Substitutions in a minibinder against a WXG100 family protein

The target was the WXG100 family type VII secretion target from Antribacter gilvus.

Target sequence: MAEGGMWGLNVSQVRELGQRLTQKAEEVDQIVNQVSAQVESVSWKGPDAERFKNEWNSQHKTALKKAAESLREAGRNATKNAQMQEQTSNQS

Starting binder sequence: DDKFWKKAKKKLKELADKADNPELARRVRELIDQLEGKDSPNELLNLLGDIADLAILLITEVDEELVDTLIKIMKKIVKKFKEAAKEEEEEEED

Predicted complex (target, then binder):
């Protein structure tokens, strides 16, 4: 319980934000995998189903993967920023 | 289900009203309009694609509360998508 001072609270919040953003990116990846499995199911038939399979594979899946990567990058940047602030705040 | 969508739309309205980025706010309000009446697998997939496009805009302004809300909506869409696909399978039996 040594954390709780004003210094640790702000850095801890930024570090936790980084971890949460990374976890959300993993959740987006899981959604991509789940939808991909459903879209590739043969239970859908007809030209509308085939069109959406193509759009998913060529467009929407890529958009979600890019969003997940952006969340991961934001999470890494937040974690790195918190680490640098801890090192800098000790001394000049 | 209807309660989930009502709660999701209410949360998105709150986030749009609080957003500092006018383009993000506008896109979130457009998403709210698109959430109504989507029940077919094709419509749910299109809605998911629209959410994915919105999530890319978060690259410039990460709002954790908005991201969390969009993930919850996407998870609900996946659940409804699975349910709709299962119902179509059952109806095809002669």
């Amino acid at each position: 319980m040594a954390e709780g001072g004003m210094w640790g609270l702000n850095v801890s919040q930024v570090r936790e934000l980084g971890q949460r953003l990374t976890q959300k990116a993993e959740e987006v990846d899981q959604i991509v995998n789940q939808v991909s499995a459903q879209v590739e199911s043969v239970s859908w038939k007809g030209p509308d189903a085939e069109r959406f399979k193509n759009e998913w594979n060529s467009q929407h899946k890529t958009a979600l993967k890019k969003a997940a990567e952006s969340l991961r990058e934001a999470g890494r940047n937040a974690t790195k920023n918190a680490q640098m602030q801890e090192q800098t705040s000790n001394q000049s | 289900d209807d309660k989930f969508w009502k709660k999701a739309k209410k949360k998105l309205k709150e986030l749009a009203d609080k957003a500092d980025n006018p383009e993000l706010a506008r896109r979130v309000r457009e998403l709210i309009d698109q959430l109504e009446g989507k029940d077919s697998p094709n419509e749910l997939l299109n809605l998911l694609g629209d959410i994915a496009d919105l999530a890319i805009l978060l690259i410039t302004e990460v709002d954790e509360e908005l991201v969390d809300t969009l993930i919850k909506i996407m998870k609900k869409i996946v659940k409804k998508f699975k349910e709709a696909a299962k119902e179509e399978e059952e109806e095809e039996e002669d």

All structures and outcomes here were computed rather than measured, so every statement about binding is a prediction drawn from a modeled interface.

Round 1. L45Y/E64Q changed the starting design at Leu45 in helix 3, which rested against target Phe52, and at Glu64 in helix 4, which touched target Arg20 and Lys24 and formed a salt bridge with the arginine. Against the target, the variant was predicted to perform far worse than the starting design, which remained the current lead. No reliable bound arrangement emerged. A bulky, more polar ring at position 45 or the lost charge at position 64 could have been responsible.

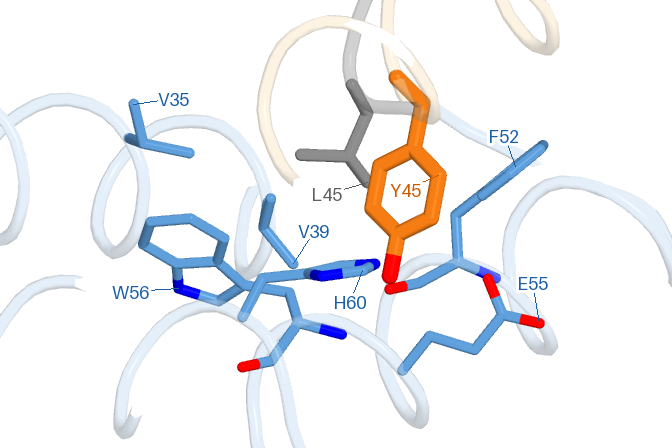
L45Y overlaid on the earlier design's pose near target Phe52, Trp56 and His60, with the old side chain in gray, the new one in orange and target residues in blue. The close-ups each come from a single predicted structure, whose polar contacts are dashed; the text counts only contacts that most of the models share.

Round 2. F81M replaced a helix 4 phenylalanine that lay against target Gln38 and Trp44. In this variant, the binder's modeled hold on the target was weaker. Met81 kept the contact with Trp44 but not Gln38, and binder Val62 lost touch with target Leu21. The slender, flexible methionine probably filled this site less well than the ring.

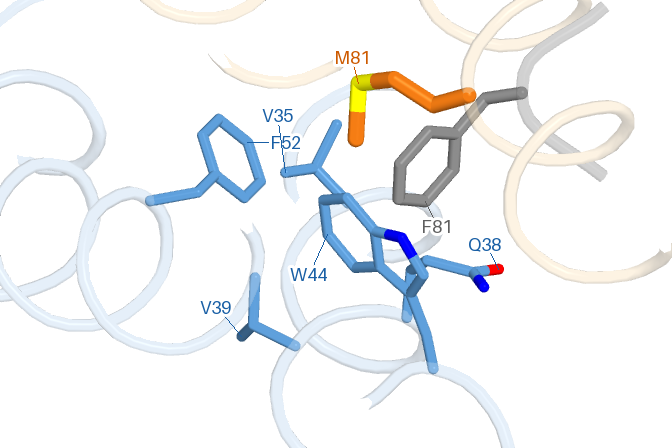
F81M with target Val35, Gln38, Trp44 and Phe52.

Round 3. D68R reversed the charge of Asp68 in helix 4, the salt-bridge partner of target Lys24. Following the substitution, the complex was predicted to be much less stable, and the binder could not be placed with confidence. An arginine facing the lysine would likely have turned attraction into repulsion.

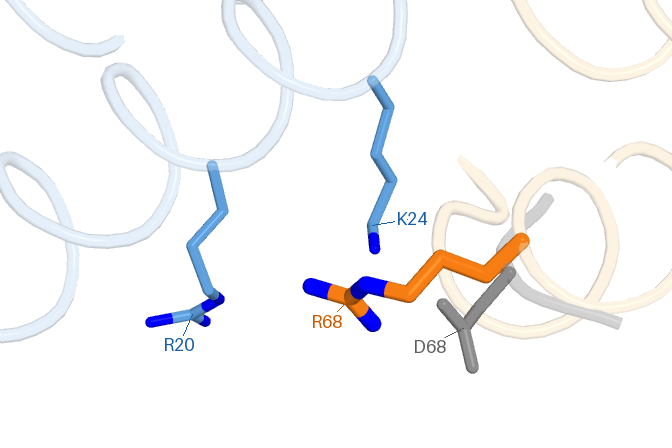
D68R overlaid on the earlier design's pose beside target Arg20 and Lys24.

Round 4. V62K/K82E altered the binder's loop residue Val62, which touched target Leu21, and Lys82 in helix 4, which lay along target Gln38. With these substitutions, the binder was expected to bind far less readily. The model gave no dependable complex. A charge beside the nonpolar Leu21 was a plausible cost, although the charge reversal at position 82 may also have contributed.

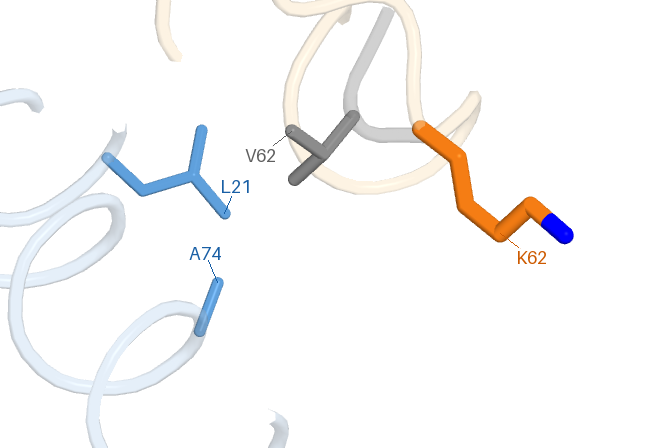
V62K overlaid on the earlier design's pose near target Leu21 and Ala74.

Round 5. I71F placed an aromatic ring in helix 4 where Ile71 had nestled among target Lys24, Glu27 and Val28. The variant was predicted to perform far worse than the current lead, and its position on the target was uncertain. Because both side chains are hydrophobic, the likely problem was shape, with too little room for a rigid ring.

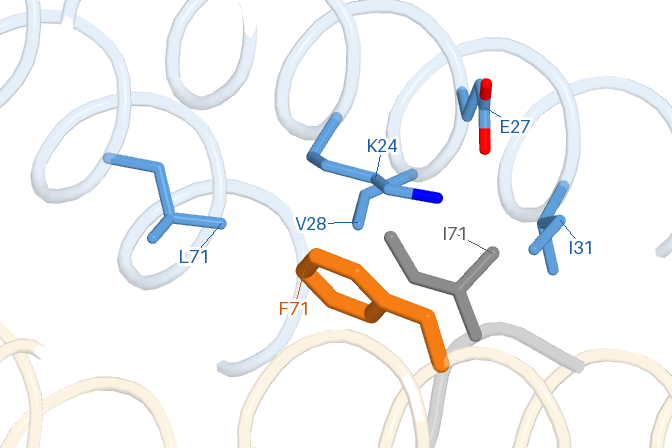
I71F with target Lys24, Glu27, Val28 and Ile31.

Round 6. D68N exchanged the binder aspartate that paired with target Lys24 for a neutral amide of similar size. The binder's computed hold on the target was weaker. Asn68 made a hydrogen bond to Lys24 in place of the salt bridge. Elsewhere, binder Ile56 and Ile59 reached target Ala67, and Ile59 also met target Leu71, while binder Leu48 and Glu64 lost their packing against target Val35 and Lys24, respectively. Together with round 3, this suggested that the negative charge itself mattered and that a hydrogen bond replaced it only in part.

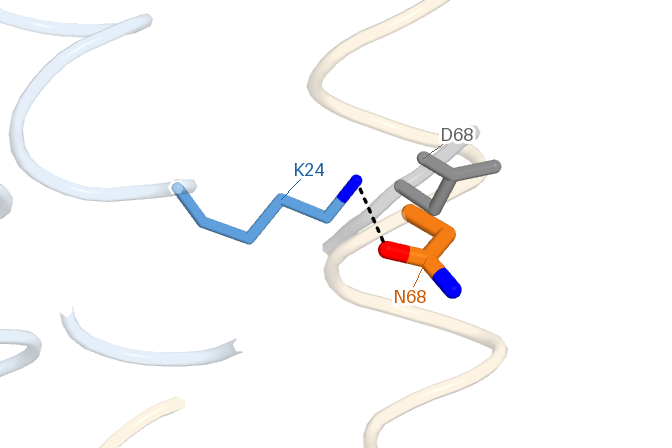
D68N with target Lys24.

Round 7. E64Y put a tyrosine in place of binder Glu64, which lay against target Lys24 and paired with target Arg20. Following E64Y, the modeled complex was less stable. Tyr64 touched target Leu17, Arg20 and Lys24, and binder Asp68 added packing against Lys24, but the salt bridge to Arg20 was gone. The extra packing apparently did not make up for removing an acid from this basic patch.

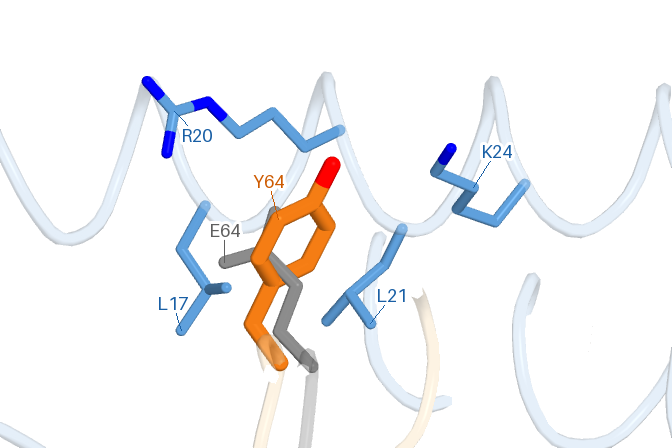
E64Y with target Leu17, Arg20, Leu21 and Lys24.

Round 8. A55I/E64W enlarged Ala55 in helix 3, which only grazed target Ala67, and again replaced the binder glutamate paired with target Arg20. The resulting binder was predicted to engage the target far less readily. No trustworthy contacts could be assigned. Loss of the acid fitted the earlier results at position 64, but crowding by either larger side chain was also possible.

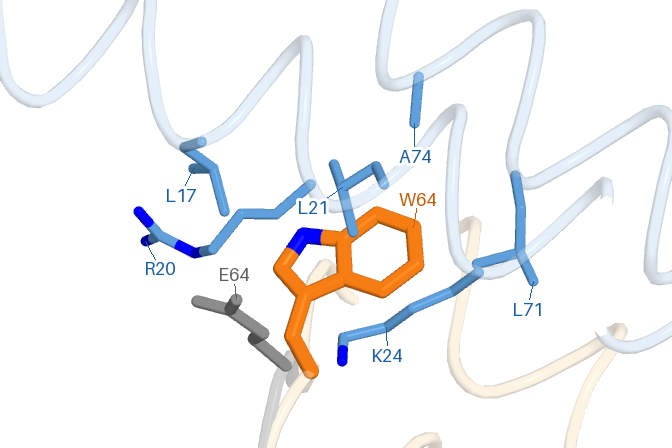
E64W overlaid on the earlier design's pose near target Leu17, Arg20, Leu21 and Lys24.

Round 9. K75E/F81W changed helix 4 at Lys75, which formed a salt bridge with target Glu27 and touched target Ile31, and at Phe81, which contacted target Gln38 and Trp44. In the prediction, the variant performed worse than the current lead. Glu75 still touched Ile31 but now sat near the like charge of Glu27, while Trp81 met target Val35, Gln38 and Val39 and no longer packed against Trp44. Repulsion between the acids was a likely cost, though it could not be separated from the effect of the larger ring.

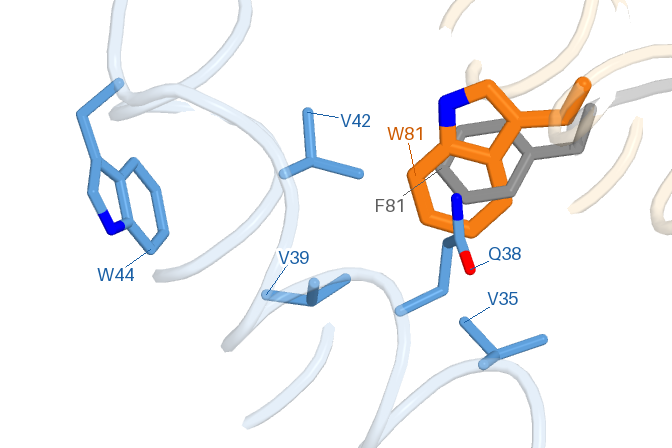
F81W with target Val35, Gln38, Val39 and Trp44.

Round 10. V67W/D68V replaced neighbors in helix 4: Val67, which sat against target Lys24 and Leu71, and Asp68, which paired with that same lysine. The binder's predicted hold on the target was much weaker, and no well-defined complex was obtained. Removing the acid had already proved unfavorable, and tryptophan may also have overfilled a space suited to valine.

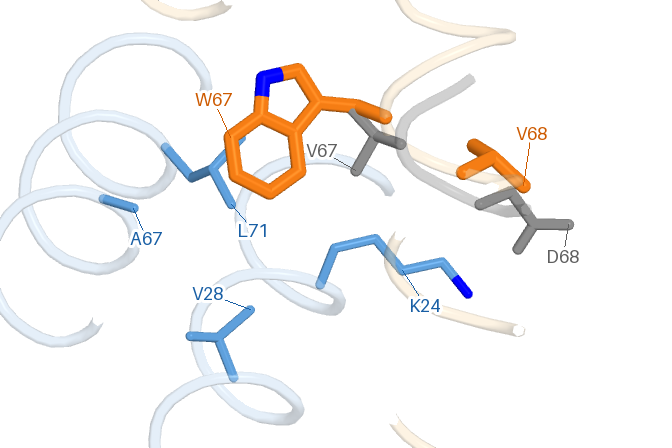
V67W/D68V with target Lys24, Val28, Ala67 and Leu71.

Round 11. A85I enlarged Ala85 in helix 4, which made only a glancing contact with target Ser43. Following A85I, the complex was predicted to be more stable, and the variant became the current lead. Ile85 packed against target Gln38, Val42 and Trp44. Binder Pro41 gained contact with target Phe52, binder Asn46 formed a hydrogen bond to target His60, and binder Ile56 shifted from target Ala63 to Ala67. Binder Leu48 and Phe81 lost their contacts with target Val35 and Trp44, respectively. The isoleucine probably filled a largely nonpolar space beside the target's loop that alanine had left open.

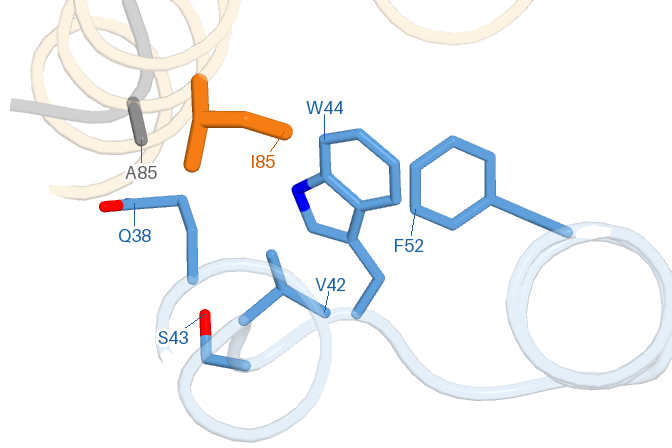
A85I with target Gln38, Val42, Ser43 and Trp44.

Round 12. I71Y/E89D, made on the lead carrying A85I, changed binder Ile71, which lay among target Lys24, Glu27 and Val28, and Glu89 in helix 4, which hydrogen-bonded to the backbone of target Ser43. The binder was now expected to bind far less readily, and its placement was unreliable. The result echoed I71F and again suggested that a ring did not fit at position 71, although the shorter Asp89 might also have fallen short of Ser43.

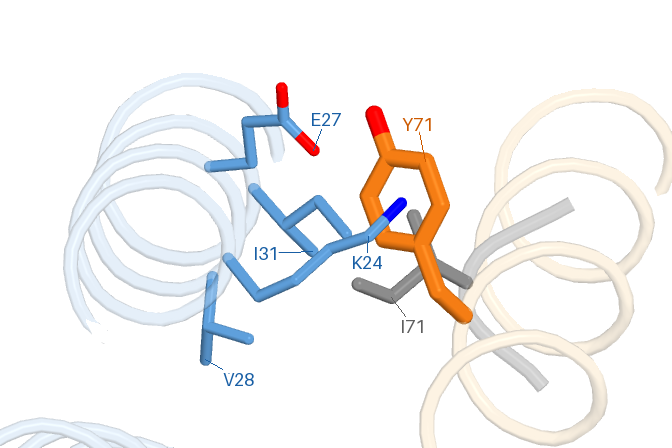
I71Y with target Lys24, Glu27, Val28 and Ile31.

Round 13. E64D shortened binder Glu64, which in the current lead packed against target Leu17, Arg20 and Lys24 and formed salt bridges with both basic residues. The variant was computed to perform worse than the current lead. Asp64 kept the salt bridges but lost the packing. Binder Ile59 and Val62 also parted from target Glu73 and Leu21, respectively, whereas binder Lys75 and Val78 gained packing against target Glu27 and Ile31. Charge alone therefore seemed insufficient, and the extra methylene of glutamate probably helped it lie along the target surface.

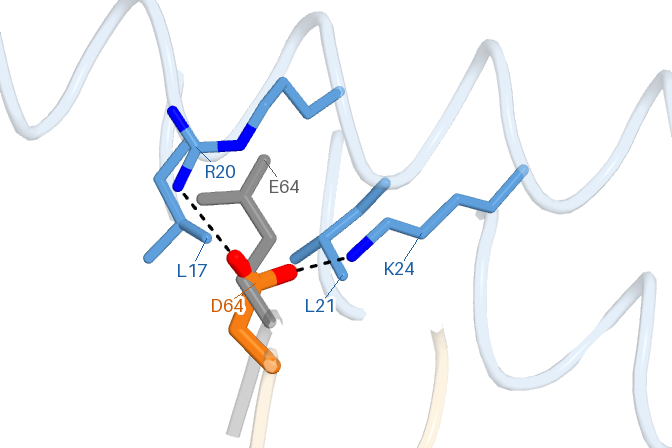
E64D with target Leu17, Arg20, Leu21 and Lys24.

Round 14. E92Q neutralized Glu92, near the end of helix 4, which only brushed target Ser43 and Trp44. The binder's modeled hold on the target was essentially unchanged, and the substitution was not carried forward. Binder Gln92 and Glu89 both came to rest against Trp44. These added contacts brought no clear benefit, perhaps because they lay at the edge of the interface.

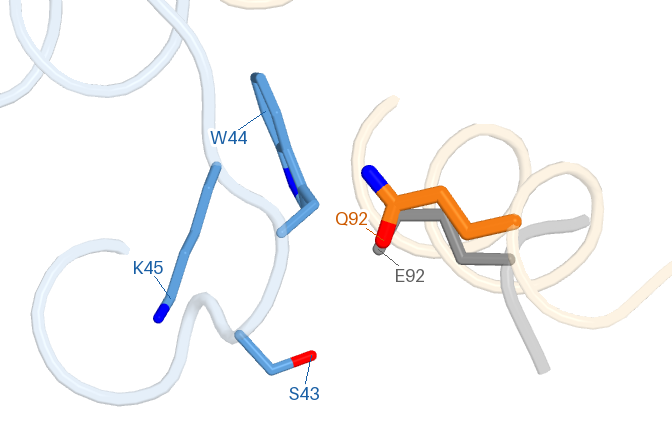
E92Q with target Ser43, Trp44 and Lys45.

Round 15. L45Y/M74W introduced aromatic rings at binder Leu45, which now touched target Phe52 and Trp56, and at Met74 in helix 4, which touched target Ile31. Following these substitutions, the predicted complex was far less stable. No convincing bound structure was found. Both variants containing Tyr45 had fared poorly, consistent with crowding against the target's aromatic residues, but neither isolated it, and Trp74 could equally have been too large.

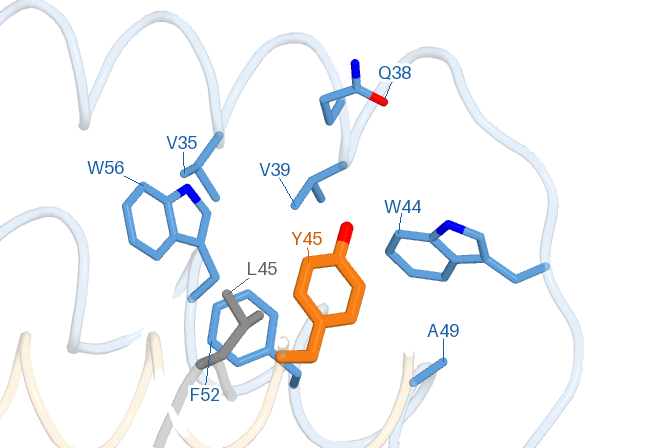
L45Y with target Val35, Trp44, Phe52 and Trp56.

Round 16. I56V/F81L trimmed Ile56 in helix 3, which lay against target Lys66 and Ala67, and binder Phe81, which in the current lead contacted target Val35, Gln38, Val39 and Phe52. The binder was now predicted to bind more readily, and this variant became the current lead. Val56 kept the same partners, and Leu81 kept all but Val39. New backbone hydrogen bonds ran from binder Val78 and Lys82 to target Gln38, and binder Glu92 bonded to the backbone of target Lys45. The smaller side chains may have let the helices settle more closely, but neither substitution could be credited alone. Unlike the methionine of round 2, leucine is branched and was introduced with Ile85 already in place, and either difference may have mattered.

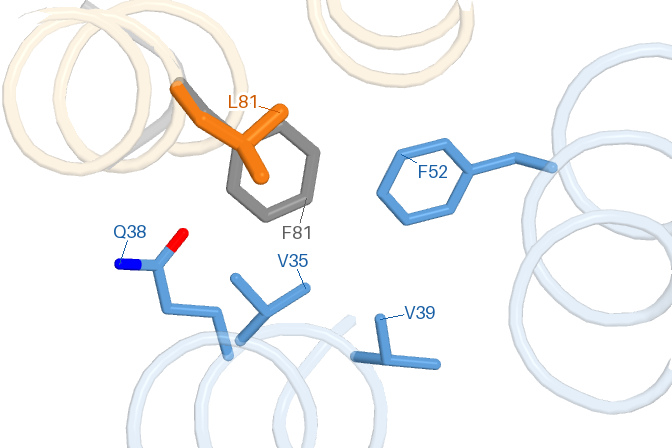
F81L with target Val35, Gln38, Val39 and Phe52.

The best design overall carried I56V/F81L/A85I. It was predicted to bind far better than the starting design, and its interface was modeled with confidence.

Final binder sequence: DDKFWKKAKKKLKELADKADNPELARRVRELIDQLEGKDSPNELLNLLGDIADLAVLLITEVDEELVDTLIKIMKKIVKKLKEAIKEEEEEEED

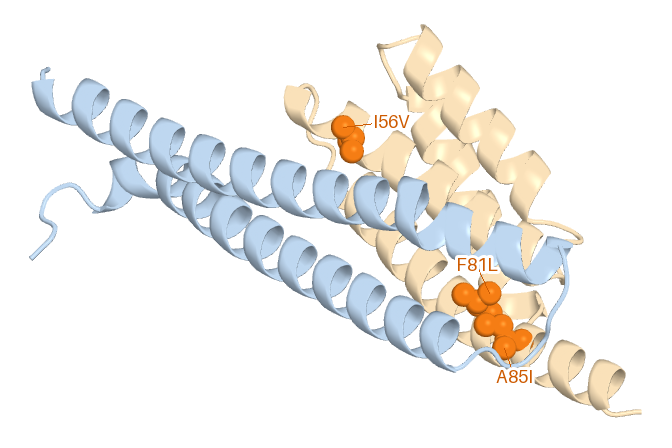
The whole final complex, with the target in pale blue, the binder in pale orange and the side chains of I56V/F81L/A85I as orange spheres.

The predictions favored a binder that matched the charges along the target helix bearing Arg20, Lys24 and Glu27. Binder position 64 did best as glutamate, which supplied both charge and reach, and position 68 as aspartate facing Lys24. Binder Lys75 complemented Glu27, although its value was tested only alongside another substitution.

The favored nonpolar contacts came mostly from medium-sized aliphatic side chains. The clearest cases were binder Ile71 near target Val28 and binder Ile85 against target Val42 and Trp44, where enlarging an alanine improved predicted binding. Binder Val56 and Leu81 were favored as a pair. Binder Leu45, Val62, Val67 and Met74 lined the same face, while hydrogen bonds to target Gln38, Ser43, Lys45 and His60 supplemented the packing.

The predictions disfavored removing or reversing the acids at binder positions 64 and 68, shortening Glu64, placing a ring at position 71 and, in the starting design, using methionine at position 81. Less certainly, because the substitutions came in pairs, they also disfavored large aromatics at positions 45, 67 and 74 and a charge at position 62. Overall, they favored keeping the salt bridges intact and adding bulk only where a small side chain appeared to leave room against the target.